Target, a CheW-like domain-containing protein from Eubacteriales: MQSTKQAIFKLGDESYGLDIMNINSIEKPVPIEKVANSPANMKGMIWLRGDKLPVYSLRKKFGLEEKQADEDTRFMVTNSNGITIAYEVDKMEEITAFEGEDILDVPPLVKNKDTSYMKAVIKSNDRLFILMEIDGILSEDEQSRIKAMLV

Starting design, a 91-residue minibinder: HIKTDDELINEIEVIVFINRYLGEKRANMTSPGQKKERKDLLENTLGLAKEDYKIALDYYNNAKGEYKPALEKDMRKLEEQLKKYKALYAQ

Predicted starting complex, target first:
Amino acid sequence: MQSTKQAIFKLGDESYGLDIMNINSIEKPVPIEKVANSPANMKGMIWLRGDKLPVYSLRKKFGLEEKQADEDTRFMVTNSNGITIAYEVDKMEEITAFEGEDILDVPPLVKNKDTSYMKAVIKSNDRLFILMEIDGILSEDEQSRIKAMLV
Amino acid sequence: HIKTDDELINEIEVIVFINRYLGEKRANMTSPGQKKERKDLLENTLGLAKEDYKIALDYYNNAKGEYKPALEKDMRKLEEQLKKYKALYAQ
């Protein structure tokens, strides 16, 4: 496989990678405007440079206890399934290049709708972490509901 | 196509990691709305853990020479994970 540049981020004690080509910007948190009847994992809406976009909690998606935003908290602004959306993460770490041999396949037995966010596993310095599939994070229901809110 | 010993070792390491990651994530689903979903997902996780252990045991039994200790180590981790998921499912 070809080498790729990954933004590394943390949720709790786990590290994750996301191809930098999928990241529009990394922002410090701004006030979140609550929205009625939103998907459970959506925290609300934010304003960035005149554009309004949803904020989605990856901690909630992965069943982690909610955490107050602090000085390390970041919003990763991406395009996921055609939706411009911010993913809230605990901390952004370095952008790191990984060689193709460090990027390992996800076993077929674990591939299903509940693991659609897993693109690959990166092995580096005796550590393993998940490489995110940007179009696999939002469920079909979440995609439909969020798109309806953005009209 | 015949996998190298390094490719087999890496495959098992990924299986060990994914089983731990999914098991821990699903064990942490504690809200009332998540309890039924948790039980169903743990049943699925238990099934996958059984298959993964079977694969790792087969690799270990067929391994020769210097690679056998590494495969044994990971096979034993999968055995421990399987025991853990059986206990979690029984709760």
């Amino acid at each position: 496989m070809q080498s790729t540049k990954q933004a590394i981020f943390k949720l709790g004690d786990e590290s994750y990678g996301l191809d930098i080509m999928n990241i529009n910007s990394i922002e410090k948190p701004v006030p979140i405007e609550k929205v009625a009847n939103s998907p459970a994992n959506m925290k609300g809406m934010i304003w960035l440079r005149g554009d309004k976009l949803p904020v989605y909690s990856l901690r909630k998606k992965f069943g982690l206890e909610e955490k107050q935003a602090d000085e390390d908290t970041r919003f990763m602004v991406t395009n996921s399934n055609g939706i411009t959306i911010a993913y809230e993460v605990d901390k952004m770490e370095e952008i790191t290049a990984f060689e193709g041999e460090d990027i390992l396949d996800v076993p077929p037995l674990v591939k299903n709708k509940d693991t659609s966010y897993m693109k690959a596993v990166i092995k580096s310095n005796d550590r393993l972490f998940i490489l995110m599939e940007i179009d696999g994070i939002l469920s079909e229901d979440e995609q439909s509901r969020i798109k309806a809110m953005l009209v | 196509h015949i996998k190298t010993d390094d490719e087999l070792i890496n495959e098992i390491e990924v299986i060990v990691f994914i089983n731990r990651y999914l098991g821990e994530k699903r064990a942490n689903m504690t809200s009332p709305g998540q309890k039924k979903e948790r039980k169903d997902l743990l049943e699925n996780t238990l099934g996958l853990a059984k298959e993964d252990y079977k694969i790792a045991l087969d690799y270990y039994n067929n391994a020769k020479g210097e690679y056998k200790p590494a495969l044994e180590k990971d096979m034993r981790k999968l055995e421990e994970q399987l025991k853990k998921y059986k206990a979690l499912y029984a709760q």

The site on the target comprised a largely nonpolar loop (Leu104 to Met118) and an adjoining strand surface (Val121, Leu128, Phe129 and Ile130), bordered by the charged Glu14 and Lys123. The binder met it mainly through helix 1, with a smaller contribution from helix 2. All structures and binding outcomes were computed from models, not measured. Each step was compared with its parent, the best design up to that point.

Step 1 combined F17Y and I18K in helix 1. Binder Phe17 had rested on target Val121, Leu128, Phe129 and Ile130, and binder Ile18 on target Val110, Met118 and Val121. The pair seemed to hurt predicted binding, and the parent was kept. The variant could not be placed reliably on the target. A hydroxyl and a charge may both be costly to bury on this nonpolar surface, but their effects were not separated.

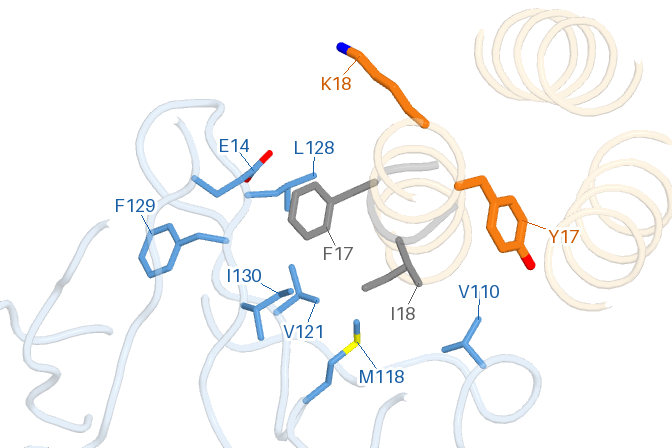
F17Y and I18K laid onto the parent's pose, with old side chains in gray, new ones in orange and target residues, including Val110, Met118, Val121 and Leu128, in blue. Throughout, dashed lines are the polar contacts of just the one model drawn; a bond that most other predictions lack is treated as absent in the text.

Step 2 paired E13Y in helix 1 with L41Q in helix 2. Binder Glu13 had formed a salt bridge with target Lys123, while Leu41 had only grazed target Asp114. The predicted verdict was a loss, and neither replacement was retained. No dependable pose emerged. Removal of the salt bridge was a plausible cause, although an effect of Gln41 could not be excluded.

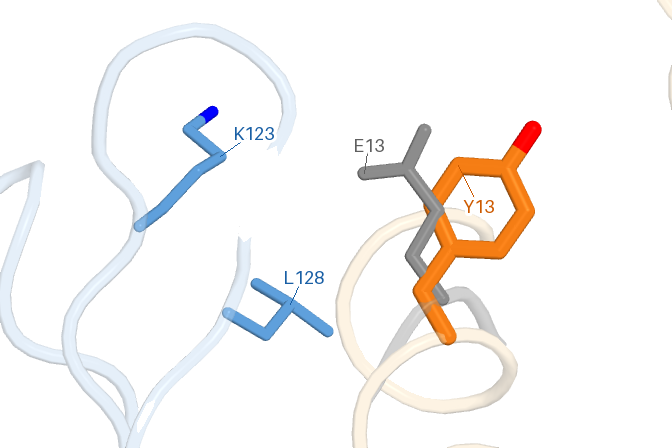
E13Y beside target Lys123 and Leu128.

Step 3 introduced D52A in helix 2, where the aspartate had made marginal contact with target Leu109. The variant's modelled affinity was far higher, and it became the parent. Ala52 itself made no lasting contact with the target. Elsewhere, binder Glu11 gained packing on target Pro107 and binder Glu13 on target Lys123 and Leu128, while binder Leu22 lost target Met118. Removing a carboxylate from beside the nonpolar loop probably lowered the cost of excluding water and let helix 1 settle more favorably.

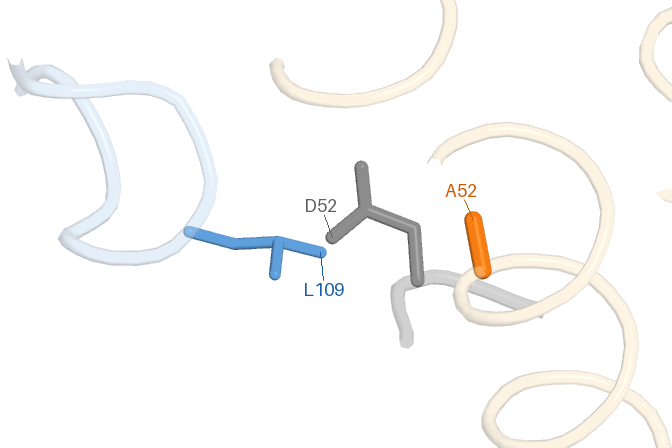
D52A beside target Leu109.

Step 4 made the single replacement F17V, exchanging the ring that lay across target Val121, Leu128, Phe129 and Ile130. This appeared to hurt predicted binding severely and was not kept. Val17 reached only Leu128. Binder Tyr21 also lost its hydrogen bond to target Tyr16, although binder Asn28 gained contact with target Gly63. Valine is nonpolar but was presumably too short to cover the strand surface.

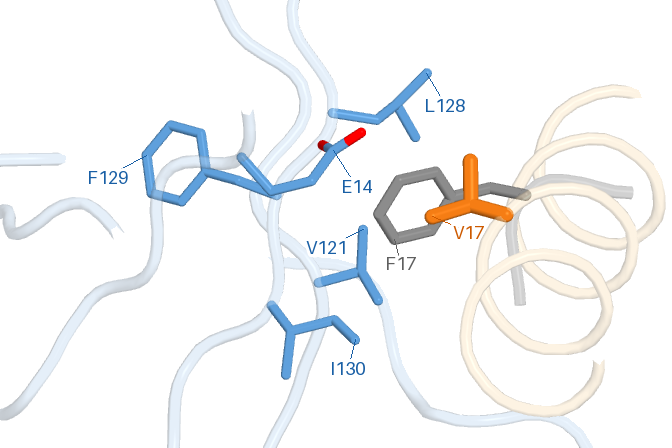
F17V with target Glu14, Val121, Leu128, Phe129 and Ile130.

Step 5 combined Y21L in helix 1 with L48V in helix 2. Binder Tyr21 had contacted target Glu14, Tyr16, Tyr117, Met118 and Ile130, with a hydrogen bond to Tyr16, and Leu48 had leaned on target Leu109. The computed result was a gain, and both replacements joined D52A in the new parent. Leu21 kept only Glu14 and Ile130, Val48 still met Leu109, and binder Ile18 gained target Val106. The shorter reach at position 21 did not readily explain the gain. Smaller side chains may have eased the fit, but neither replacement could be credited alone.

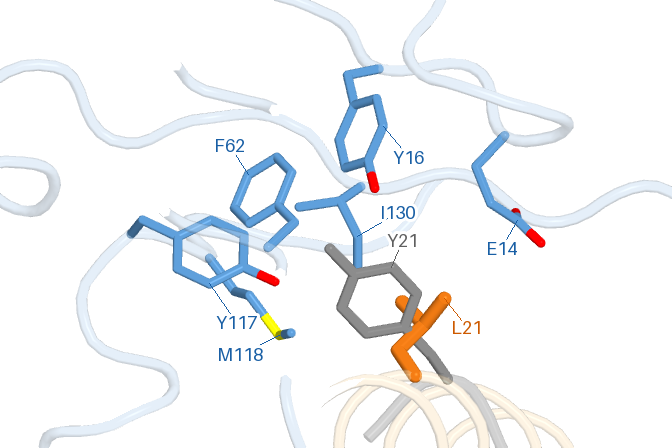
Y21L with target Glu14, Tyr16, Phe62, Tyr117, Met118 and Ile130.

Step 6 introduced E11P and I15F in helix 1. Both original residues had touched target Pro107, and Ile15 had also touched Leu109. Predicted affinity fell far below that of the parent, which was retained. Pro11 scarcely reached Pro107, Phe15 added target Val110 to the existing contacts, and binder Asn10 lost its hydrogen bond to target Lys123. Proline lacks the backbone amide hydrogen that stabilizes a helix and may have distorted this one, though crowding by Phe15 was also possible.

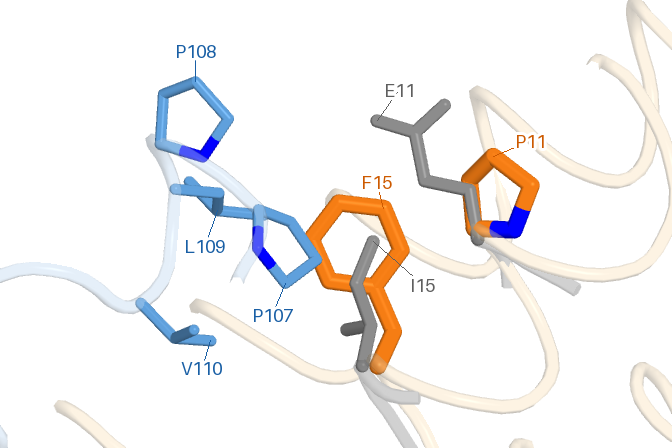
I15F and E11P with target Pro107, Pro108, Leu109 and Val110.

Step 7 reversed a charge with D6K, at a helix 1 position that had no persistent target contact. The replacement seemed not to matter for predicted binding, and the parent stood. Lys6 likewise did not engage the target, probably lying too far away for its charge to count.

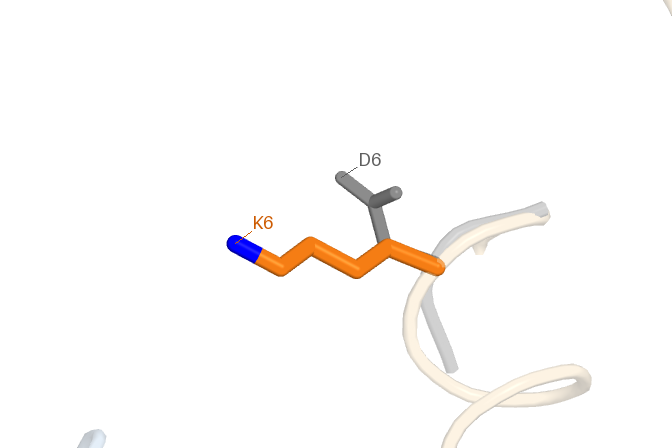
D6K, with no target residue near enough to be drawn.

Step 8 combined N10F and F17I. Binder Asn10 had touched target Leu104 and hydrogen-bonded to Lys123, while Phe17 had covered the strand surface. The verdict was a predicted loss, and the pair was dropped. Phe10 spread over target Leu104, Val121, Ile122, Lys123 and Leu128, but Ile17 reached only target Glu14 and Leu128. Among other shifts, binder Glu13 lost its salt bridge. The added packing at position 10 apparently did not make up for the lost ring and polar contacts.

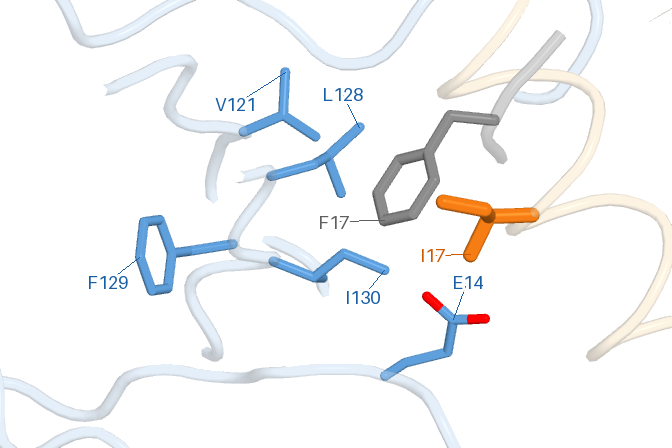
F17I with target Glu14, Val121, Leu128, Phe129 and Ile130.

Step 9 made the replacements R20K and L22V in helix 1. Binder Arg20 had formed a salt bridge with target Glu14, and Leu22 had lain against target Thr115. Expected affinity was about the same, so the parent was unchanged. Lys20 only brushed Glu14, and Val22 only brushed target Asp114 and Thr115. Binder Lys25, however, gained a salt bridge with Asp114, and binder Ile15 reached target Val110, which may have offset the losses.

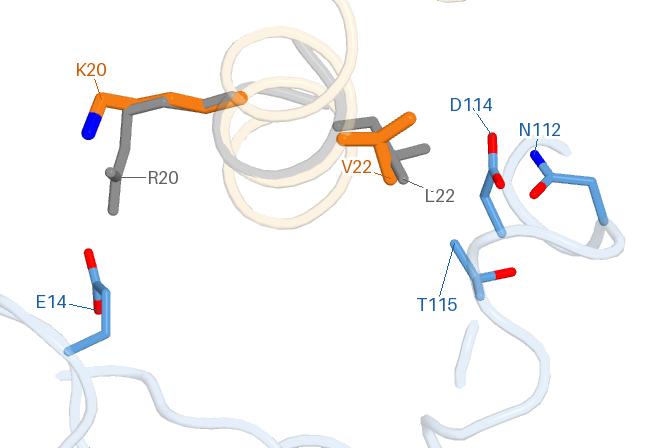
L22V and R20K with target Glu14, Asn112, Asp114 and Thr115.

Step 10 paired V14I in helix 1 with E72K in helix 3. Binder Val14 had sat against target Leu104, Pro107 and Val121, whereas Glu72 had no regular partner on the target. The pair made little apparent difference to modelled binding and was not carried forward. Ile14 kept the same neighbors and Lys72 stayed unengaged, while binder Phe17 lost target Val121 and binder Ile18 lost target Val106. The extra methyl group seemed to be accommodated without net benefit.

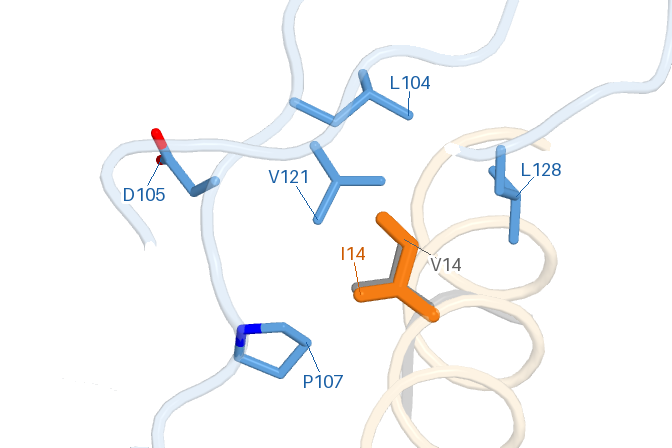
V14I with target Leu104, Asp105, Pro107, Val121 and Leu128.

Step 11 introduced I18N and A52G. Binder Ile18 had nestled among target Val106, Val110 and Met118, and Ala52 lay just within reach of target Leu109 in this parent. The computed outcome was a large loss, and the parent was kept. Asn18 retained Val110 and Met118 only, and Gly52 still skimmed Leu109. Nearby, binder Leu21 lost target Ile130 and binder Leu22 lost target Thr115. A polar amide probably suited the nonpolar loop poorly, and glycine may also have destabilized helix 2.

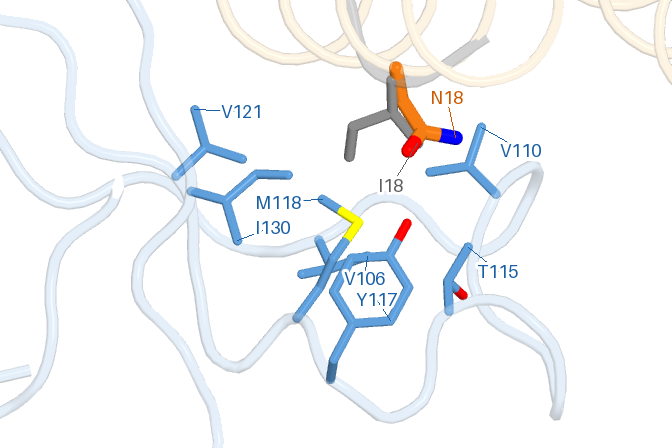
I18N among target residues including Val106, Val110, Met118 and Val121.

Step 12 tested F17I alone, removing the ring from target Val121, Leu128, Phe129 and Ile130. The variant's predicted affinity was far lower, and it was set aside. Ile17 touched only target Glu14, and binder Val14, Ile18 and Leu21 lost target Leu104, Val106 and Ile130, respectively. The ring thus appeared to help seat its neighbors. The milder loss in step 8 suggested that Phe10 had partly compensated there.

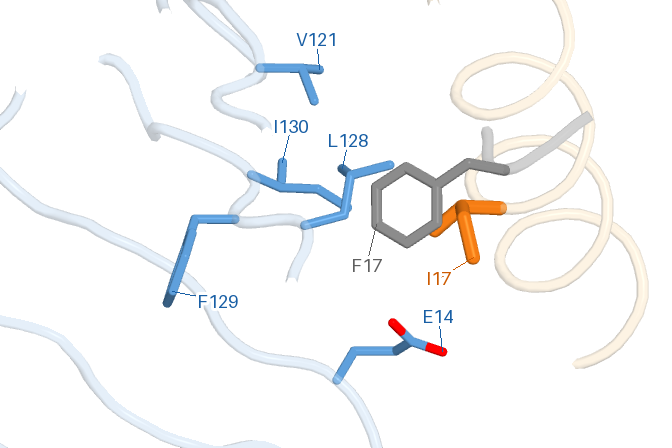
F17I beside target Glu14, Val121 and Leu128 to Ile130.

Step 13 combined I15L and F17N. Binder Ile15 had contacted target Pro107 and Leu109, and Phe17 had spanned the strand surface. Predicted binding seemed to suffer greatly, and neither replacement was kept. Leu15 preserved both loop contacts, whereas Asn17 met only target Leu128, and binder Ile18 lost target Val106. The small polar residue at position 17 was the likelier cause, although it was not tested separately.

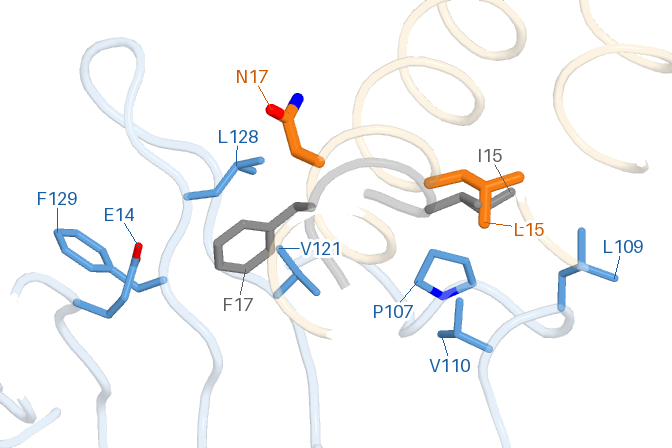
F17N and I15L with target residues including Pro107, Leu109, Val121 and Leu128.

Step 14 introduced L21D and N28Y in helix 1. Binder Leu21 had touched target Glu14 and Ile130, and Asn28 had hydrogen-bonded to the backbone of target Gly63. The modelled verdict was a loss, leaving the parent in place. Asp21 traded its packing for a hydrogen bond to target Tyr117, and Tyr28 lay on target Leu64 and Glu65. Binder Lys25 switched its hydrogen bond from the backbone of target Lys61 to target Tyr16. A carboxylate near acidic Glu14 and nonpolar Ile130 was plausibly unfavorable, but Tyr28 may have contributed.

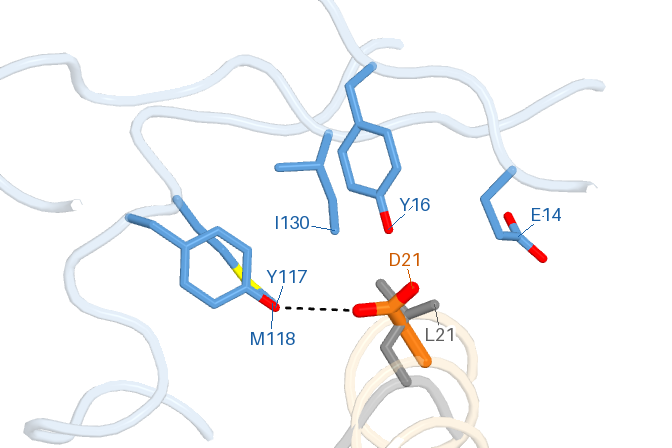
L21D with target Glu14, Tyr16, Tyr117, Met118 and Ile130.

Step 15 applied F17V to the current parent, in which Phe17 still contacted target Val121, Leu128, Phe129 and Ile130. Computed affinity was lower, and the replacement was not retained. Val17 again reached only Leu128. Binder Val14, Ile18 and Leu21 lost the same contacts as in step 12, while binder Lys25 gained target Gly63. As before, a short branched side chain seemed unable to stand in for the ring.

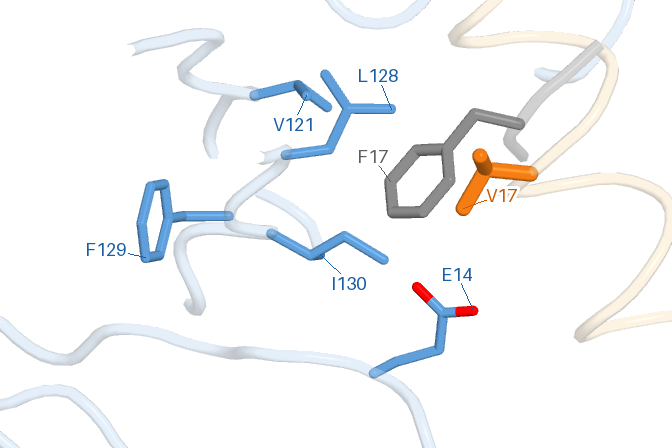
F17V beside target Glu14, Val121 and Leu128 to Ile130.

The best design overall arose at step 5, carried D52A, Y21L and L48V, and was predicted to bind far better than the start.

Final design: HIKTDDELINEIEVIVFINRLLGEKRANMTSPGQKKERKDLLENTLGVAKEAYKIALDYYNNAKGEYKPALEKDMRKLEEQLKKYKALYAQ

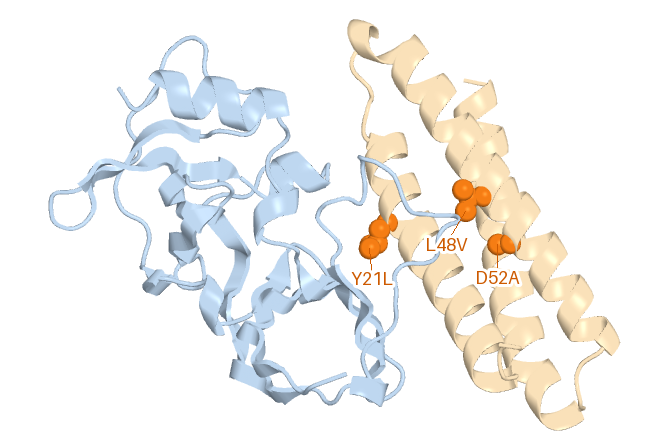
The whole final complex, with the target in pale blue, the binder in pale orange and the side chains that differ from the start as orange spheres.

Taken together, the predictions favored a nonpolar face on helix 1, centered on binder Phe17 lying across target Val121, Leu128, Phe129 and Ile130. Every variant lacking this phenylalanine fared worse. Around it they favored aliphatic binder residues: valine or isoleucine at 14, isoleucine at 15 and 18 against the target loop, and leucine at 21 together with valine at 48. At position 52, near target Leu109, alanine was strongly preferred to aspartate. At the rim, binder Asn10 and Glu13 made polar contacts with target Lys123, and binder Arg20 and Arg26 paired with target Glu14 and Asp114, respectively, although none was varied alone. The replacements tried at binder positions 6, 20, 22 and 72 were tolerated. The predictions disfavored smaller side chains at 17 and, on the evidence of paired replacements only, polar or charged residues at 18 and 21, loss of the acid at 13, and proline or glycine within the interface helices.